Researcher: The target is holo-[acyl-carrier-protein] synthase from Leuconostoc mesenteroides subsp. mesenteroides: MIIGIGNDTEAISRVAEIVERQKSFITLILTPAERAAAAERKGKHQNEYIAGRFSAKEAFSKATGYGIGEKVQWQDIEILNEPNGRPVMKVKNFPYHTYVAITHSGDQVNTVVVIERLTLLEKMSIKLFPKRGVLS

The starting binder is a nanobody: ELQLVESGGGLVQAGGSLTVSCAASGDVDNIDTIGWSRQAPGKERELVAEIDSDGTIGYADTVKGRFTISRDNAKNTLYLQMNSLKPEDTAMYYCAAVSWNPEGELVGHWGQGTQVTVSG

A model of the two together, with the target as the first chain:
């Protein structure tokens, strides 16, 4: 059952300006694994990656109806790519399943987050051992 | 580790009632979702009833209005009260749970099952 949906739009260039002026922005918003993934990218692609992750975490906040920093912190939300390039969101100690889509066009990134309540058997069959985005 | 032990199965006439119990022990504080499934001969296991991490209760359509799931947290025991039993309710009833391990992963747990047989 879908129990939440949220979307967000960010200007890539605006996020890039914030990152340039405020080095603490990246360490506040991105997990260590996300920062490592961002560092593998260059120029426009790196800016797109950072803006996409920031926007996806905002979309998650809208999907829950809570501001980040209340029940879930920035560092509790981790979005990494599967080998095929698909983004996967994992949220620490969050008992619901999340879906994320990230797209960009020109200077804009658009994100959607869906939150789903799974049944007991669905939880047991889909991934009994999902890795959580633990910052260790 | 989390351990689940069912009891209370047996033979009952159609239209009768039965309560099955599941005693949980071990890492009971890490349970995310706990519930009942059943498997009839020659059929797949199916969800019967569950209690989610936020206390939300769900039932299979085939048992709604006849079955009631409940939990006694002081005894770490899950119950399934089954009323208006039908021959098609005949199955092995399994207690099942998912819990968080120390690595922050969900791990599935099954009990051994208790047989419920509805005659008539």
């Amino acid at each position: 059952m879908i129990i939440g949906i949220g979307n967000d739009t960010e200007a890539i260039s605006r996020v890039a300006e914030i990152v340039e002026r405020q080095k603490s922005f990246i360490t506040l918003i991105l997990t260590p694994a996300e920062r490592a993934a961002a560092a593998e990218r260059k120029g426009k692609h790196q800016n797109e990656y950072i803006a996409g992750r920031f926007s996806a975490k905002e979309a998650f906040s809208k999907a829950t109806g809570y501001g980040i920093g209340e029940k879930v912190q920035w560092q509790d939300i981790e979005i990494l790519n599967e080998p095929n390039g698909r983004p996967v969101m994992k949220v620490k100690n969050f008992p619901y399943h999340t879906y994320v889509a990230i797209t960009h066009s020109g200077d804009q990134v658009n994100t959607v987050v869906v939150i789903e309540r799974l049944t007991l058997l669905e939880k047991m069959s889909i991934k009994l051992f999902p890795k959580r985005g633990v910052l260790s | 580790e989390l351990q689940l032990v069912e009891s209370g199965g047996g033979l009952v006439q159609a239209g009768g009632s039965l309560t099955v119990s599941c005693a949980a022990s071990g890492d009971v504080d890490n349970i995310d979702t706990i519930g009942w499934s059943r498997q009839a001969p020659g059929k797949e296991r199916e969800l019967v009833a569950e209690i989610d991490s936020d206390g939300t209760i769900g039932y299979a359509d085939t048992v709604k209005g006849r079955f009631t799931i409940s939990r006694d947290n002081a005894k770490n025991t899950l119950y399934l009260q089954m009323n208006s039993l039908k021959p098609e309710d005949t199955a092995m009833y399994y207690c099942a749970a998912v819990s968080w391990n120390p690595e922050g992963e969900l791990v599935g747990h099954w009990g051994q099952g208790t047989q419920v047989t509805v005659s008539g």

Where does it sit?

Modeller: Its framework residues L47 and W110 and CDR3 residues A96 and V98 cover a hydrophobic helical patch, the target's L120, L121 and M124. Aspartates in CDR1 and CDR2 pair with the target's R117 and K123, while binder W100 meets a target loop at P95. Numbering is sequential along each chain and follows no antibody scheme. All structures here, and the binding verdicts drawn from them, are computed rather than measured.

Researcher: What does G104→W in CDR3 do?

Modeller: It is predicted to be beneficial and becomes the running best. Glycine only grazes target R132, whereas tryptophan lies against the target's D76, E78, K90 and K92, and binder E105 gains a salt bridge to K90. Charged side chains have hydrocarbon stems, which probably give the broad ring a surface to rest on.

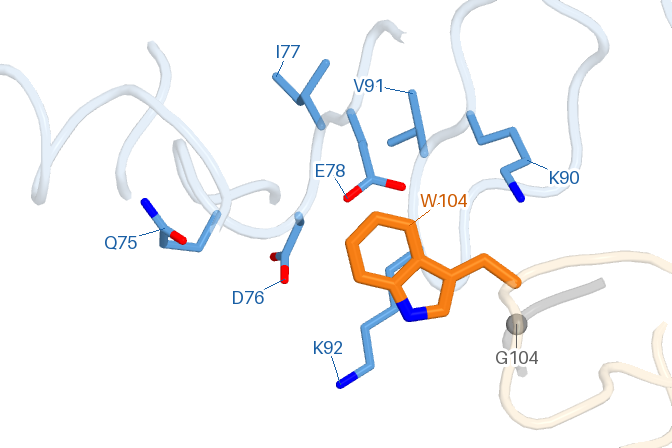
G104→W by target Q75, D76, I77, E78, K90, V91 and K92, with the old binder laid onto the new pose, the old side chain gray, the new orange and target residues blue. Here and below, any dashes link polar atoms that lie close in one sampled model; the discussion ignores those that don't recur across predictions.

Researcher: And A97→V, also in CDR3?

Modeller: It ranks lower, so alanine stays. Neither side chain makes much target contact. Binder L106 gains contact and a backbone hydrogen bond with target K127, but binder A96 loses target M124. The branched valine may disturb its neighbour's fit.

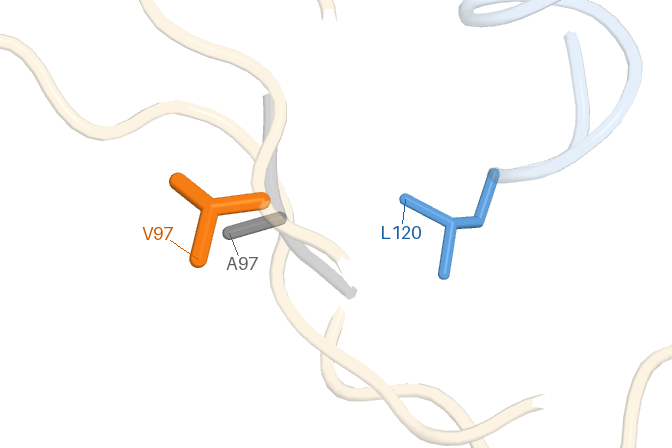
A97→V beside target L120.

Researcher: What about D52→V and D54→W together in CDR2?

Modeller: The pair comes out ahead in the prediction, and both are carried forward. The aspartates give up salt bridges to target R117 and, for D52, target K123. Valine instead touches target P95, while tryptophan nestles among the target's Y66, K71, V72, F94 and P95 and hydrogen-bonds to its N93 backbone. Binder E50 takes over pairing with R117, though some packing is lost elsewhere. This largely nonpolar loop surface seems to suit hydrophobic partners, but neither edit can take sole credit.

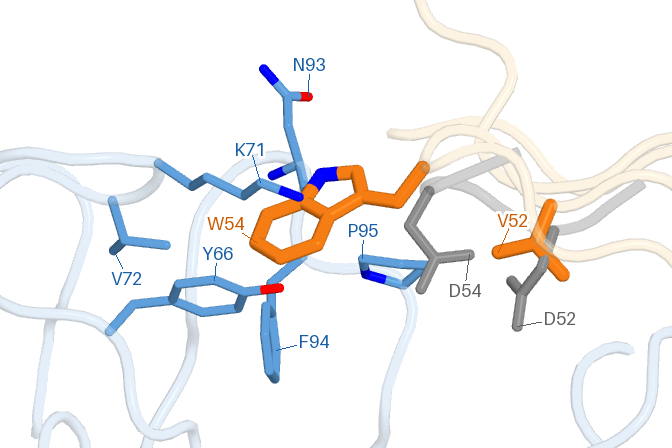
D52→V and D54→W by target Y66, K71, V72, N93, F94 and P95, with the old binder overlaid on the new pose.

Researcher: How does H109→V in CDR3 fare?

Modeller: It is predicted to be neutral and is not kept. Either residue merely brushes target M124, suggesting a peripheral position. Binder W100 gains contact with target F94, to no evident benefit.

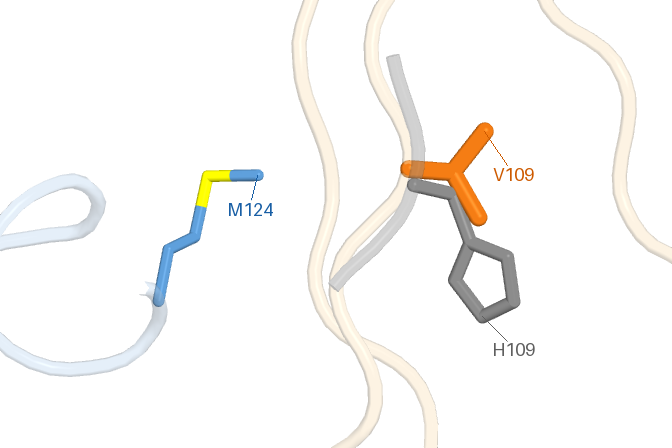
H109→V beside target M124.

Researcher: And W104→K?

Modeller: That variant is predicted to bind far worse, so tryptophan stays. The ring's fit against the target's D76, E78, K90 and K92 gives way to a complex that cannot be placed reliably. Lysine might seem suited to the acids, but it lacks a flat face and may be repelled by the target's lysines.

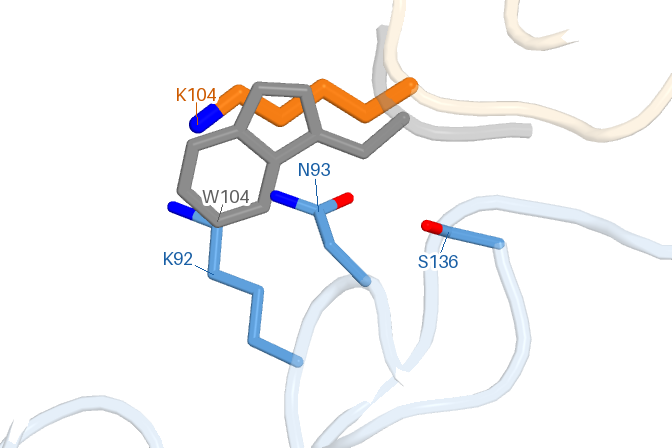
W104→K by target K92, N93 and S136, with the old binder overlaid on the new pose.

Researcher: What happens with W54→D and W104→G together?

Modeller: They rank far lower, and the running best stands. The pose shifts and both rings' packing disappears, leaving aspartate skimming target Y96 and glycine making a backbone hydrogen bond with target N93. Binder E50 loses its salt bridge to target R117, and new packing by binder E50 and W100 does not appear to compensate.

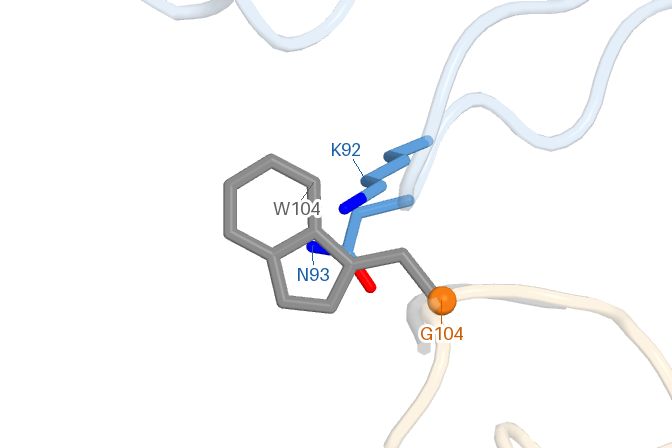
W104→G by target K92 and N93, with the old binder overlaid on the new pose.

Researcher: What about V98→L in CDR3?

Modeller: It comes out about level in the prediction, so valine remains. Leucine keeps the target's L120 and K123 but loses M124. Binder D32 and T33 lose their salt bridge and hydrogen bond to K123, while binder E50, T56 and W100 gain packing. These changes may offset one another.

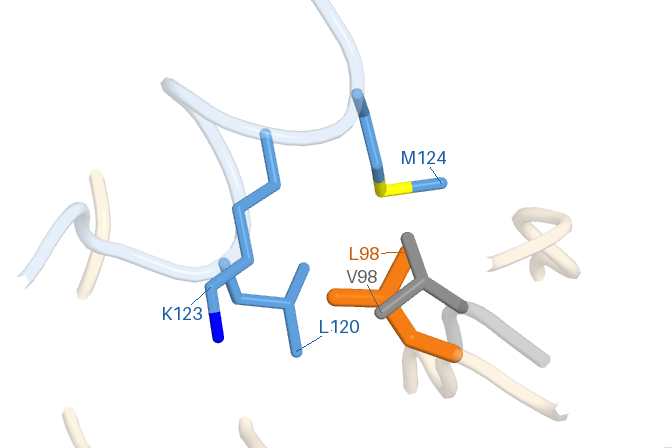
V98→L among target L120, K123 and M124.

Researcher: And W100→L in the same loop?

Modeller: It is expected to hurt badly and is dropped. Tryptophan rests against target N93, whereas leucine meets target K92. Binder V98 also loses target K123, and binder E105 its salt bridge to target K90. The large ring may brace CDR3 so that its other residues reach their partners.

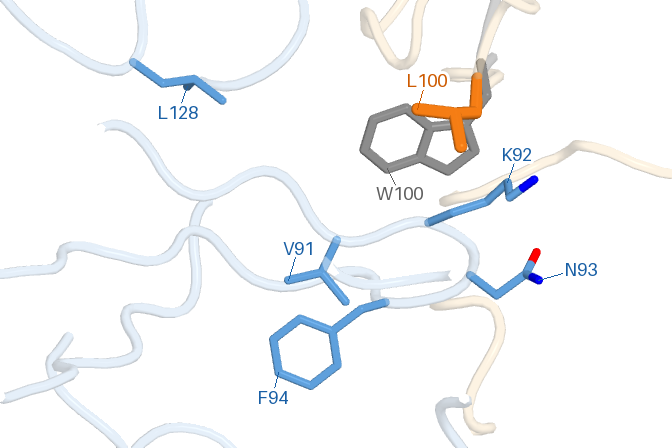
W100→L by target V91, K92, N93, F94 and L128.

Researcher: What does L106→V in CDR3 do?

Modeller: It ranks higher and joins the running best. Leucine leans on target K123, which valine hardly reaches. Elsewhere, binder V52 and W54 gain target Y96, and binder W100 gains target F94. The local contact does not explain the improvement, but a shorter side chain may let the binder settle against that loop.

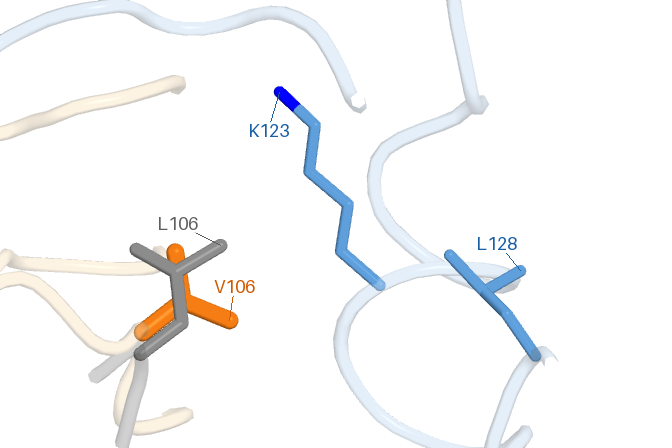
L106→V by target K123 and L128.

Researcher: With V106 in place, what do W54→D and W104→G do?

Modeller: They come out far behind in the prediction again, so both tryptophans stay. Aspartate touches and hydrogen-bonds to target Y96 but loses the rest of that loop patch, and glycine has no stable partner. Binder E105 gains a salt bridge to target K131, apparently a poor substitute for broad packing. The loss cannot be apportioned between the edits.

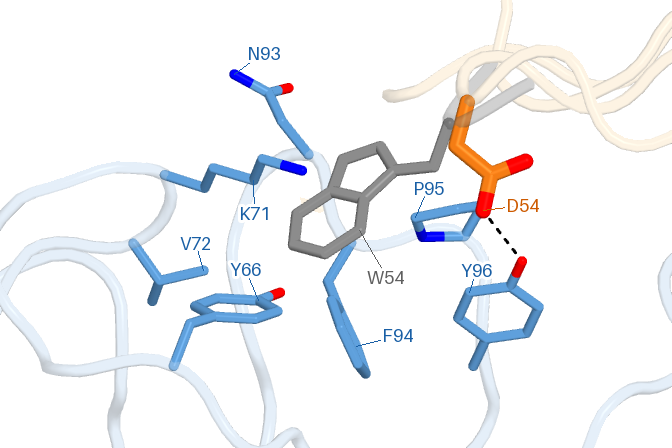
W54→D by target Y66, K71, V72, N93, F94, P95 and Y96.

Researcher: How about D32→W in CDR1?

Modeller: It is predicted to be strongly deleterious and is discarded. Aspartate touches target P95 and pairs with target K123. In a different pose, the new tryptophan contacts the target's K71, V72 and N93 through Y96, largely the surface that binder W54 covers in the running best. It may be competing for an occupied patch at the expense of the overall fit.

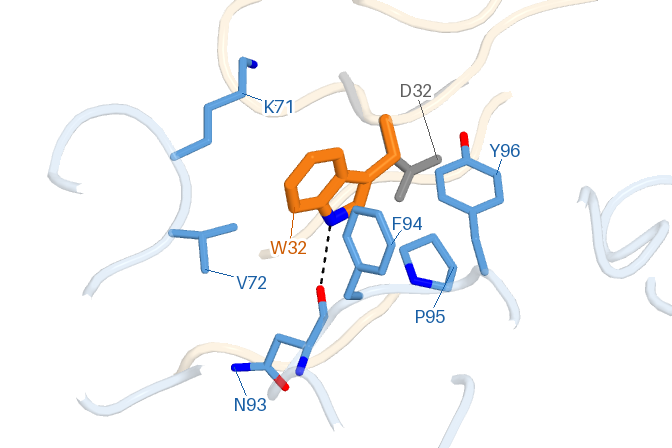
D32→W by target K71, V72, N93, F94, P95 and Y96, with the old binder overlaid on the new pose.

Researcher: And V52→R in CDR2?

Modeller: The variant ranks far lower, so valine is retained. Valine fits against the target's P95 and Y96, but arginine yields no trustworthy arrangement to inspect. Crowding and repulsion from target R117 are plausible causes.

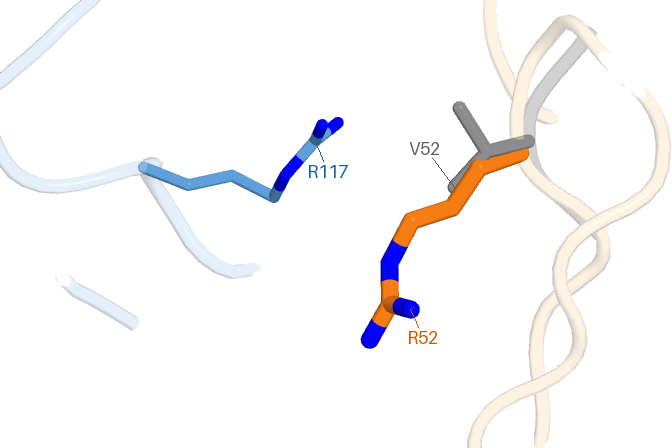
V52→R by target R117, with the old binder overlaid on the new pose.

Researcher: What about T33→W in CDR1?

Modeller: This edit is expected to hurt greatly and is not adopted. Threonine sits against target L120 and hydrogen-bonds to target K123. With tryptophan the binder's placement is uncertain, perhaps because the ring has no room.

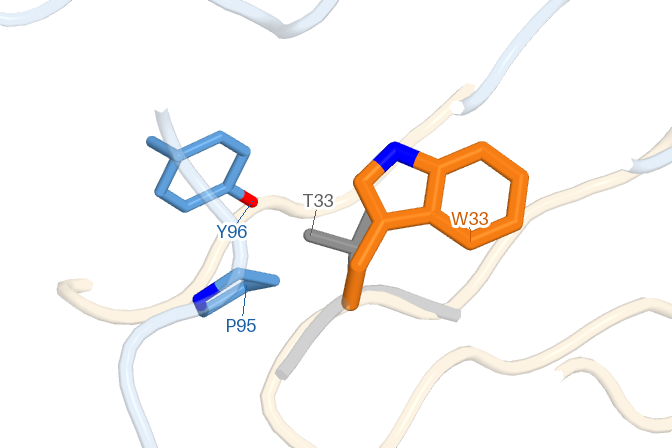
T33→W by target P95 and Y96, with the old binder overlaid on the new pose.

Researcher: And T33→E?

Modeller: It too is predicted to bind far worse, and threonine stays. Glutamate could in principle pair with target K123, yet no dependable pose emerges. Both replacements are larger than threonine, so fit may matter more than charge. Losing the hydrogen bond is unlikely to explain everything, since V98→L also loses it and ranks about the same.

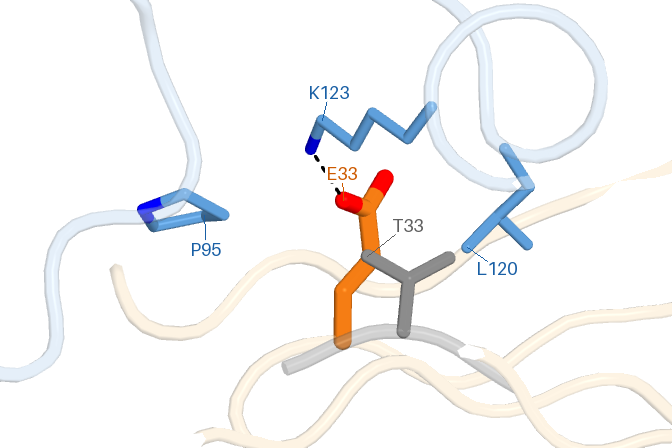
T33→E by target P95, L120 and K123.

Researcher: Which design is best overall?

Modeller: The one carrying D52→V, D54→W, G104→W and L106→V. It has a confidently modelled interface and is predicted to bind far better than the start: ELQLVESGGGLVQAGGSLTVSCAASGDVDNIDTIGWSRQAPGKERELVAEIVSWGTIGYADTVKGRFTISRDNAKNTLYLQMNSLKPEDTAMYYCAAVSWNPEWEVVGHWGQGTQVTVSG

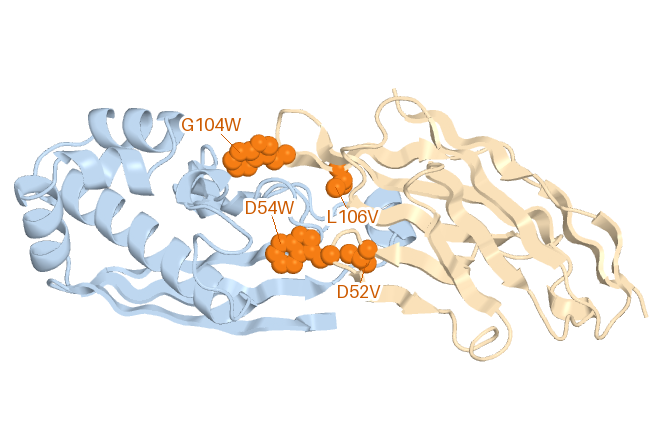
The final complex, with the target pale blue, the binder pale orange and side chains that differ from the start as orange spheres.

Researcher: What does this target want from a binder?

Modeller: The predictions favor broad aromatic side chains on separate patches: binder W104 across the target's D76, E78 and K90 to K92, and binder W54, together with a small hydrophobic V52, on the target loops around Y66, V72 and F94 to Y96. In CDR3 they also prefer tryptophan at 100 and valine at 106 over leucine.

The target's helical patch stays covered by the binder's nonpolar L47, A96, V98 and W110. Binder D32, E50 and E105 supply acidic partners for the target's K123, R117 and K90 respectively, with a compact T33 beside K123.

The predictions disfavor stripping out the tryptophans at binder positions 54, 100 and 104, placing positive charge at 52 or 104, and adding bulk at 32, 33 or 97.